Mutational analysis of a minibinder against a MobA-like NTP transferase domain-containing protein

The target is a MobA-like NTP transferase domain-containing protein from unclassified Acidimicrobium.

Target sequence: MANPNNLAKSHVAAFVFTGGSSSRFGSNKALFEIDGMPMIEWVAVHIGAAADCDPIFVGARDNAKFSHSGVLIGKREGSGPLGALCDALDSVTAEFVLVAPCDTPYFSAESFARLLAQMDQFAAVVAVDSKKQENAHWLLSCWNADACRRHLCDLFDTGERAIHRAVAGLDVHFEPFDERELRNINSPNDLA

Starting binder sequence: MREILERIIEELREIYNEALEEYRKARKEGDEEGAKFLKDILYFIARQMARLYRKLRRLEEEE

This is the structural model for those sequences.
């Protein structure tokens, strides 16, 4: 019985975006506990399982104690989510970059795996609400590093800050998920 | 082939969720050695699910 040589396997890096100059990534809510674990740890376990490696926390100076993987403070710190994505892309040699915000604890490892499964066809795969597909969840996504790094980083360098505009010209696939998986948790009332 | 792969994914999802609950309990109880072991198990199961999803997608391409 011959097995294919798996030495040419894909490599995935995982990042959790925890904050910046924008209030969008609020650091205090990341420590909110769900069933006895901080919310950011639920996200880290799910994305890390799918990536088969512990995630790196972007902009998480206060949250470093919740991860053994480390923290990325990149040169675009404080410049919003496109800057954080560019910093993640610049920091790795991995083929694929899997990202999540710190406030989506219900997006499962299986859901991240579904994003990854599409990556041999597309430059990026982005989660979208199955019932509101015009609303893409740009921070629940996977990016082909070779296809996206120079494109996104060059646009950032010219002043672009919105991911939805920066992807123009890239082959992006939108993968549908149930709204409950995509839910951002901002208070106890958001809990399923 | 599609049907069996989907069935296997369903079974792996259930096993994953059971292991995840055990991981949560180990973390709550301060059992760091148990939590580390269970995290390795979670990573293994998720790796298998990812492989199966990649196969399902390639079968869809062939249709």
């Amino acid at each position: 019985m011959a097995n294919p040589n798996n030495l040419a396997k894909s490599h995935v890096a995982a990042f959790v975006f925890t904050g910046g100059s924008s209030s969008r990534f609020g650091s205090n809510k990341a420590l909110f506990e769900i069933d006895g674990m901080p919310m950011i740890e639920w996200v880290a376990v799910h994305i890390g399982a799918a990536a088969d490696c512990d995630p790196i926390f972007v902009g998480a100076r206060d949250n470093a104690k919740f991860s053994h993987s480390g923290v990325l403070i990149g040169k675009r710190e404080g410049s919003g989510p496109l800057g954080a994505l560019c910093d993640a892309l610049d920091s790795v040699t991995a083929e694929f970059v899997l990202v999540a915000p710190c406030d989506t604890p219900y997006f499962s490892a299986e859901s991240f795996a579904r994003l990854l499964a599409q990556m041999d066809q597309f430059a990026a795969v982005v989660a979208v609400d199955s019932k509101k597909q015009e609303n893409a969840h740009w921070l629940l996504s996977c990016w082909n590093a070779d296809a996206c790094r120079r494109h996104l980083c060059d646009l950032f360098d010219t002043g672009e800050r919105a991911i939805h505009r920066a992807v123009a010209g890239l082959d992006v696939h939108f993968e549908p998920f149930d709204e409950r998986e995509l839910r951002n948790i901002n208070s106890p009332n958001d809990l399923a | 082939m599609r049907e069996i792969l989907e069935r296997i994914i369903e079974e792996l999802r259930e096993i994953y969720n059971e292991a995840l609950e055990e991981y949560r309990k180990a973390r709550k109880e301060g059992d760091e050695e148990g939590a580390k072991f269970l995290k390795d198990i979670l990573y293994f199961i998720a790796r298998q699910m990812a492989r199966l999803y990649r196969k399902l997608r390639r079968l869809e391409e062939e249709e």

The structures and binding effects described here, however plausible, are computed predictions and have not been measured.

Compared with the starting design, which is the first parent, the binder carrying R13H/M49H shows a large loss of predicted affinity. In the parent, Arg13 on helix 1 and Met49 on helix 2 both lie against target Glu110, with Arg13 forming a salt bridge. Histidine is shorter than arginine and mostly uncharged, so it probably cannot sustain that pairing. The mutant cannot be placed reliably on the target, and the two effects remain unseparated.

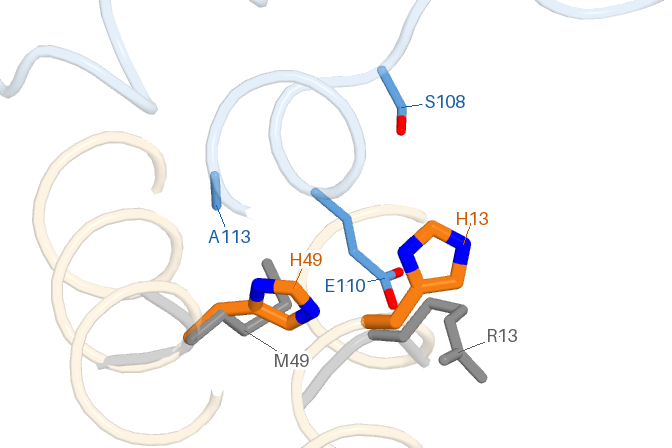
R13H/M49H superimposed on the parent's pose near target Ser108, Glu110 and Ala113, with old side chains in gray, new ones in orange and target residues in blue. In every panel, a dashed line is a polar contact in that particular model; the text follows the consensus of the predictions, so the two can differ.

With Y23L/R47D, the binder is expected to bind much less strongly than the parent. On helix 1, Leu23 still touches target Val45 but gives up the tyrosine's contact with Met37 and hydrogen bond to Glu41. On helix 2, Asp47 makes no stable contact, whereas Arg47 pairs with target Asp52. Both mutations remove a partner for a target carboxylate, and either could account for the loss.

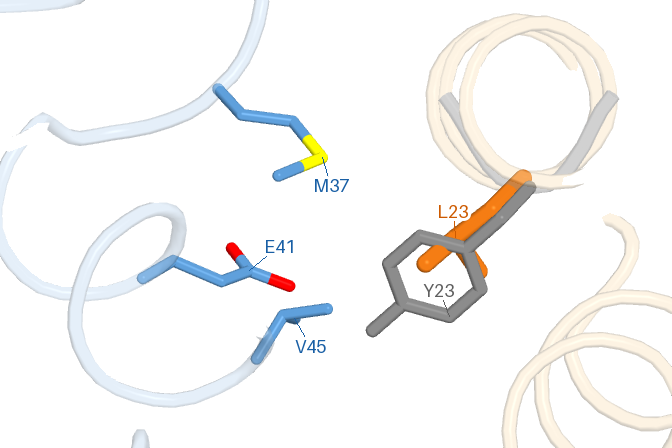
Y23L beside target Met37, Glu41 and Val45.

Against the parent, Y23I/R27K/R57F likely loses heavily on predicted binding. The parent's Tyr23 and Arg27 both engage target Glu41, while Arg57 on helix 2 forms a salt bridge with target Asp120 and a hydrogen bond to the Ala117 backbone. No dependable binding mode emerges for the mutant, so its contacts cannot show which mutation is responsible.

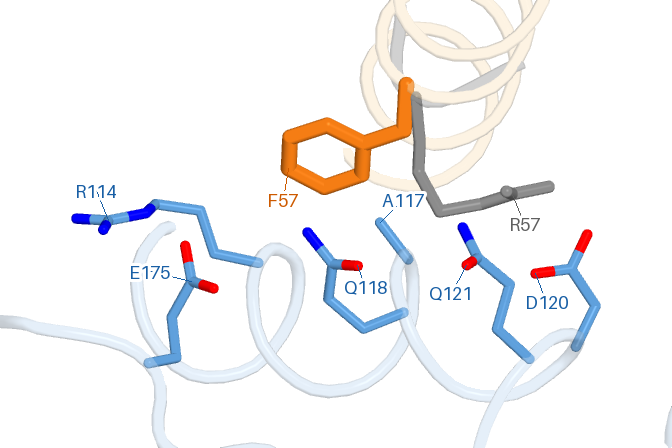
R57F superimposed on the parent's pose, with target Arg114, Ala117, Gln118 and Asp120.

The binder bearing R54F/E61R is modelled to engage the target more tightly than the parent does. Both sites lie late in helix 2. Phe54 rests on target Leu7, where Arg54 touched Ala117, and Arg61 stays against target Gln121 while trading the glutamate's hydrogen bond for a salt bridge to Asp120. Hydrophobic contact and better charge matching may both contribute, although binder Arg57 now sits near the positive target Arg114. This mutant becomes the parent.

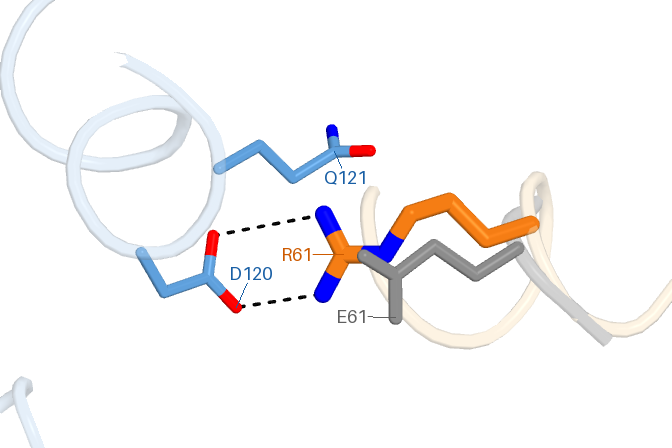
E61R beside target Asp120 and Gln121.

The Y43N mutant's predicted affinity rises above the parent's. Tyr43 on helix 2 spreads over target Gly48, Ala49, Asp52 and Cys53 and hydrogen-bonds to Asp54. The smaller Asn43 touches target Ala49 and Asp52, hydrogen-bonding to the latter, and binder Ala50 now reaches target Ala113. A compact, neutral amide may let the helix settle closer while complementing the nearby acid. Y43N is carried forward.

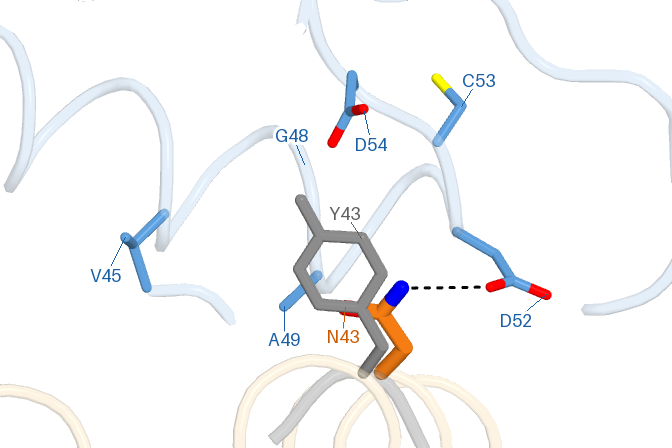
Y43N among target Gly48, Ala49, Asp52, Cys53 and Asp54.

In comparison to the new parent, the binder carrying Y23D/R47E/R61K shows a large computed loss of affinity. It also sits differently: Asp23 has no lasting contact, Glu47 engages target His164 and Arg165, and Lys61 only grazes the surface. In the parent's orientation, the new acids would face target Glu41 and Asp52, the partners of Tyr23 and Arg47, so repulsion plausibly drives the move.

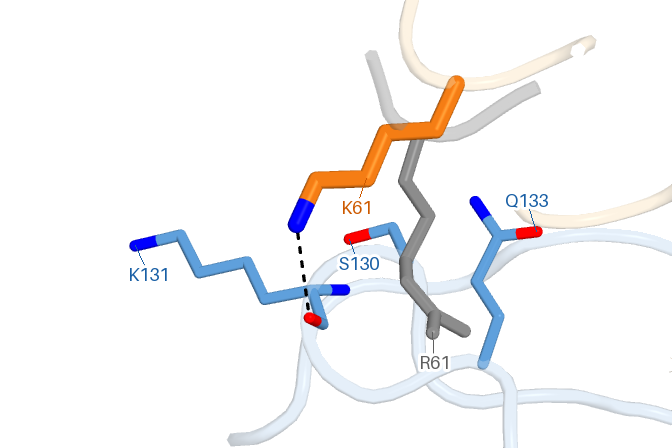
R61K near target Ser130, Lys131 and Gln133, with the parent superimposed on the mutant's pose.

If the parent is changed by N43F, it is predicted to bind less strongly. Phe43 covers much the same patch as the original tyrosine but cannot make the asparagine's hydrogen bond to target Asp52. Binder Ala50 also loses touch with target Ala113, consistent with a bulky ring holding the helix away.

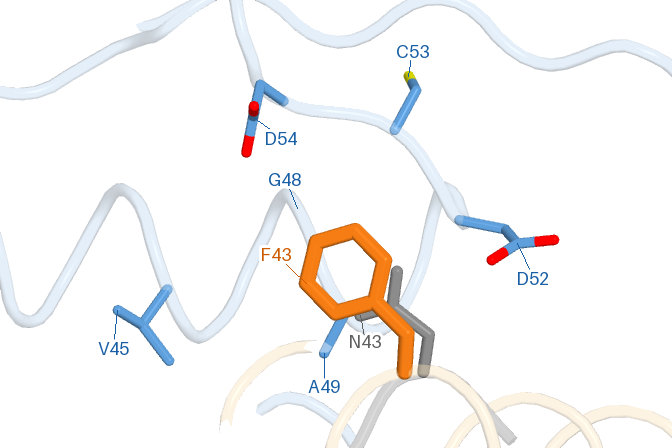
N43F among target Gly48, Ala49, Asp52 and Cys53.

Against the parent, N43M/A46M/R61H is expected to lose on binding by a wide margin. The mutant has no reliable placement, so any explanation is tentative. Methionine may be too large where binder Ala46 meets target Ala49, and the other mutations remove the amide that bonds to target Asp52 and the arginine that pairs with Asp120.

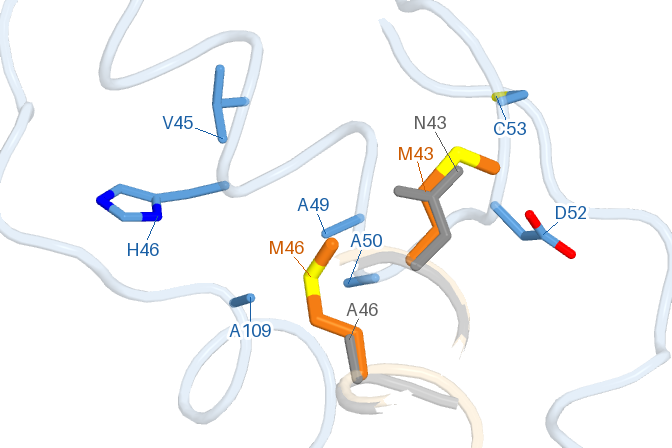
N43M/A46M superimposed on the parent's pose, with target Val45, His46, Ala49, Asp52 and Ala109.

The binder bearing Y53E is predicted to engage the target far less tightly than the parent does. Tyr53 on helix 2 lies against target Glu110 and Arg114 and hydrogen-bonds to Glu110. Glu53 still touches Arg114 but sets a negative charge beside Glu110. The likely repulsion appears to disturb the helix more widely, as binder Asn43 parts from target Asp52 and binder Ala50 from target Ala113.

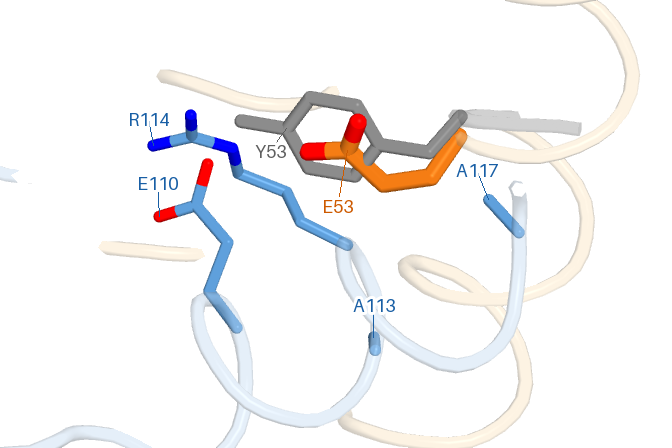
Y53E beside target Glu110, Ala113, Arg114 and Ala117.

The I9W mutant's computed affinity sinks far below the parent's. Ile9 on helix 1 only brushes target Glu110, and the mutant yields no trustworthy complex, so the contacts do not explain the result. The large indole might crowd the interface or disturb the packing of the binder's own helices.

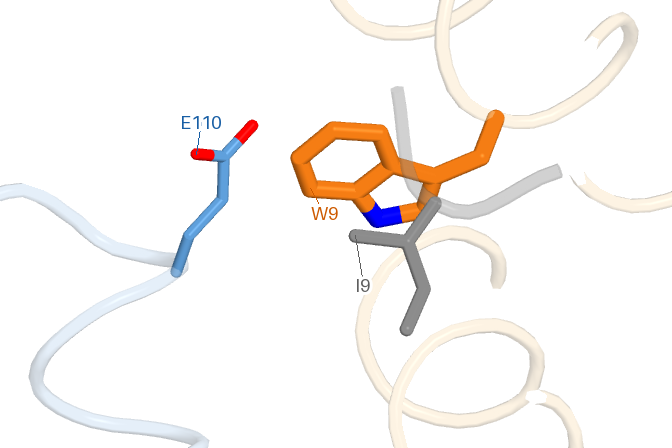
I9W near target Glu110.

Relative to the parent, the binder carrying K39T shows a large drop in predicted affinity. Lys39 on helix 2 forms a salt bridge with Asp54 in a target loop, whereas the short, neutral Thr39 finds no steady partner. Binder Phe54 also loses contact with target Asp120. The charge pair may therefore anchor this end of the helix.

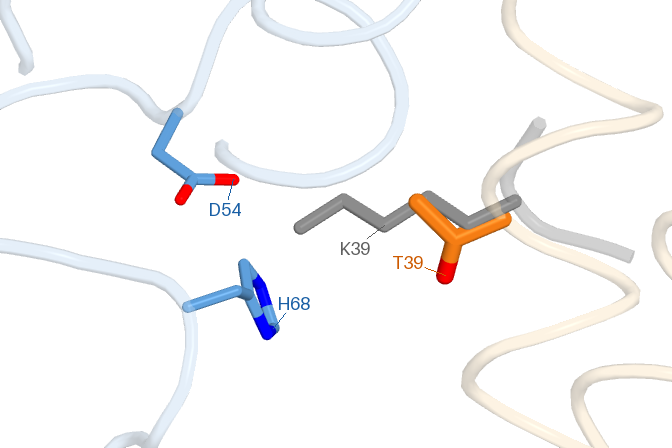
K39T near target Asp54 and His68.

With L20F/R27Q, the binder is expected to bind about as strongly as the parent. On helix 1, Phe20 keeps the leucine's contacts with target Trp42 and His46 and extends to Met37 and Val45, while binder Tyr16 gains a hydrogen bond to His46. Gln27 replaces the arginine's salt bridge to target Glu41 with a hydrogen bond. Better packing may offset weaker charge pairing, or both changes may matter little. The parent is retained.

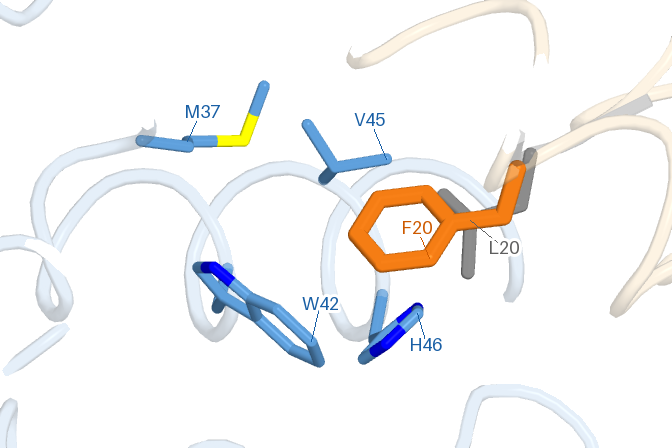
L20F among target Met37, Trp42, Val45 and His46.

Against the parent, N43D/A50G likely suffers a large loss in modelled binding. Asp43 puts a like charge next to target Asp52, where asparagine makes a hydrogen bond, and the salt bridge from binder Lys39 to target Asp54 disappears. Gly50, lacking alanine's methyl group, scarcely reaches target Ala113 and may also destabilize helix 2. Either mutation could be costly.

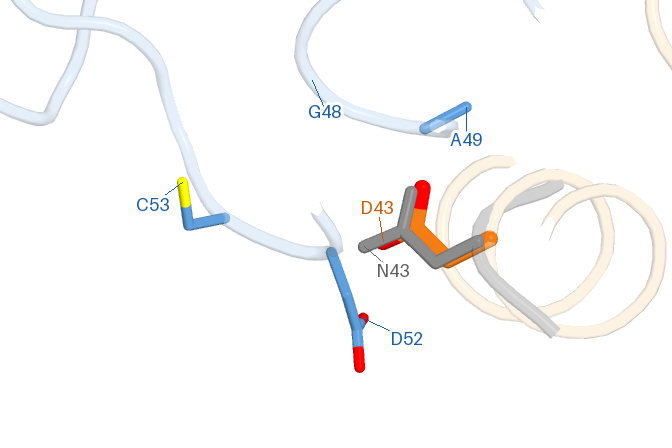
N43D beside target Gly48, Ala49, Asp52 and Cys53.

The binder bearing R24I/Y53F/R61K is modelled to engage the target less tightly than the parent does. Ile24 on helix 1 stays against target Met37 and Trp42 but lacks the arginine's hydrogen bond to the Asp35 backbone, which binder Lys28 now supplies. Phe53 cannot hydrogen-bond to target Glu110, Lys61 does not keep the salt bridge to target Asp120, and binder Tyr23 loses its bond to target Glu41. The cost may be spread over these polar contacts.

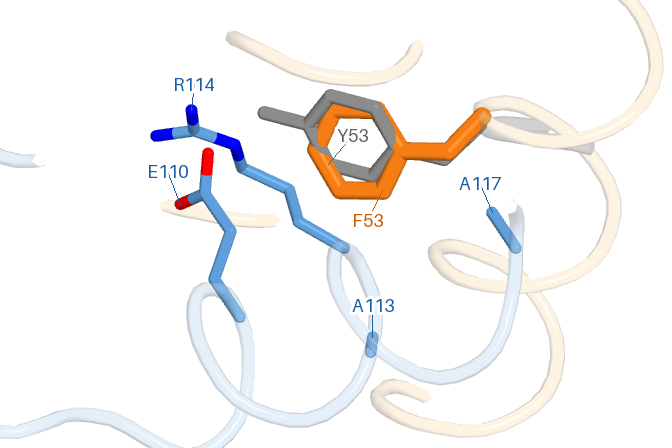
Y53F in the triple mutant, with target Glu110, Ala113, Arg114 and Ala117.

With Y53F alone, predicted affinity falls below the parent's. Phe53 preserves the ring's contacts with target Glu110 and Arg114 and also touches Ala113, but the hydrogen bond to Glu110 is gone. Because only the hydroxyl is removed, that bond probably contributes in its own right.

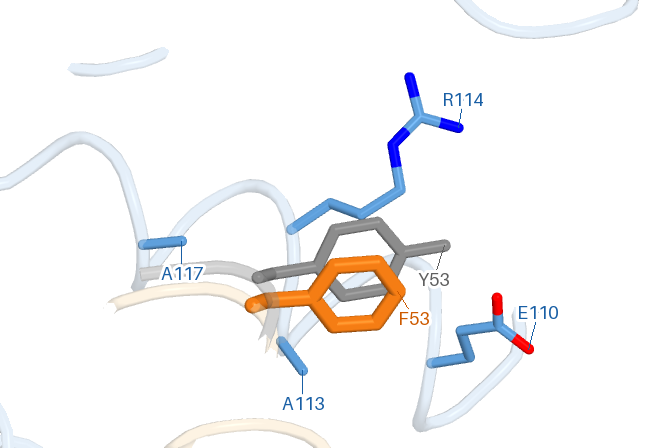
Y53F as a single mutation, with target Glu110, Ala113, Arg114 and Ala117.

In comparison to the parent, the binder carrying F54T shows a loss of computed affinity. In this parent, Phe54 reaches target Pro4 and Asp120, whereas Thr54 touches only target Ala117. The small side chain presumably covers too little of the surface that the ring can span.

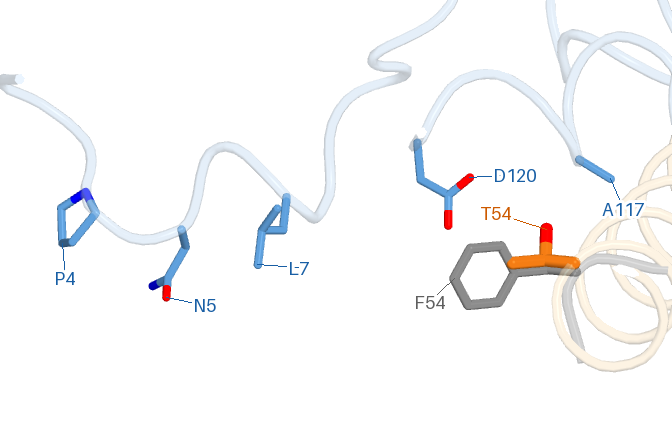
F54T near target Pro4, Leu7, Ala117 and Asp120.

If the parent is changed by L20F/A50L/R57F, it is predicted to bind more strongly. Phe20 again extends to target Met37 and Val45, and binder Tyr16 again bonds to target His46. Where Ala50 touches only target Ala113, Leu50 also meets Ala8, Leu116 and Ala117. The parent's Arg57 pairs with target Glu175 but lies close to the like charge of Arg114; Phe57 gives up both interactions and rests on target Arg114, Ala117 and Gln118. Broader nonpolar packing and relief of repulsion are plausible causes, though no mutation is tested alone. All three are kept.

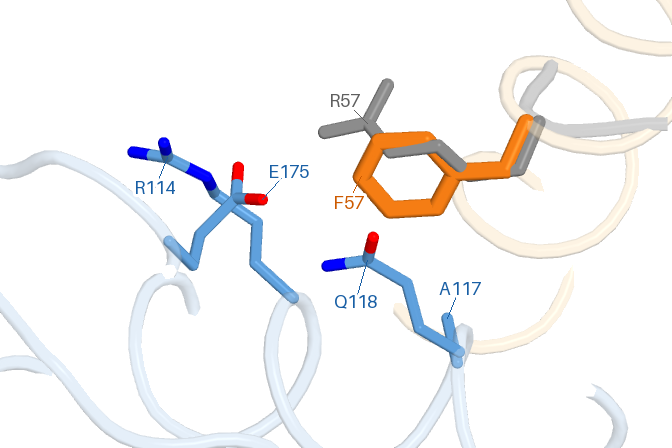
R57F beside target Arg114, Ala117, Gln118 and Glu175.

The best design overall carries L20F/Y43N/A50L/R54F/R57F/E61R and is predicted to bind far more strongly than the starting binder, with a confidently modelled interface.

Final binder sequence: MREILERIIEELREIYNEAFEEYRKARKEGDEEGAKFLKDILNFIARQMLRLYFKLFRLEREE

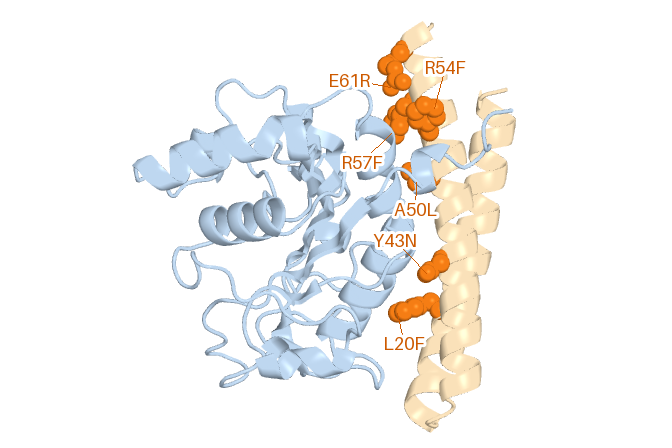
The whole final complex, with the target in pale blue, the binder in pale orange and side chains that differ from the start as orange spheres.

The predictions favor a binder that covers the nonpolar patches of the target's helices and meets the surrounding acids with positive charges or hydrogen-bond donors. The favored nonpolar set is binder Phe20 against target Met37, Trp42 and Val45, Leu50 against target Ala8, Ala113 and Leu116, and Phe54 and Phe57 around target Ala117. Of these, only Phe54 is supported by a single mutation. Single mutations also favor lysine at binder position 39, facing target Asp54, and tyrosine with its hydroxyl at 53, facing target Glu110. At position 43 they favor a small, neutral asparagine over an aromatic ring, although its hydrogen bond to target Asp52 is not evident in the final model.

Combined mutations suggest, less directly, keeping binder Arg13 for target Glu110, Tyr23 and Arg27 for target Glu41, Arg47 for target Asp52 and Arg61 for target Asp120. The predictions disfavor an acid at binder position 53, and probably at 23, 43 and 47, all of which face target carboxylates. They also disfavor tryptophan at position 9 and possibly added bulk at 46, where the binder's alanine lies against target Ala49.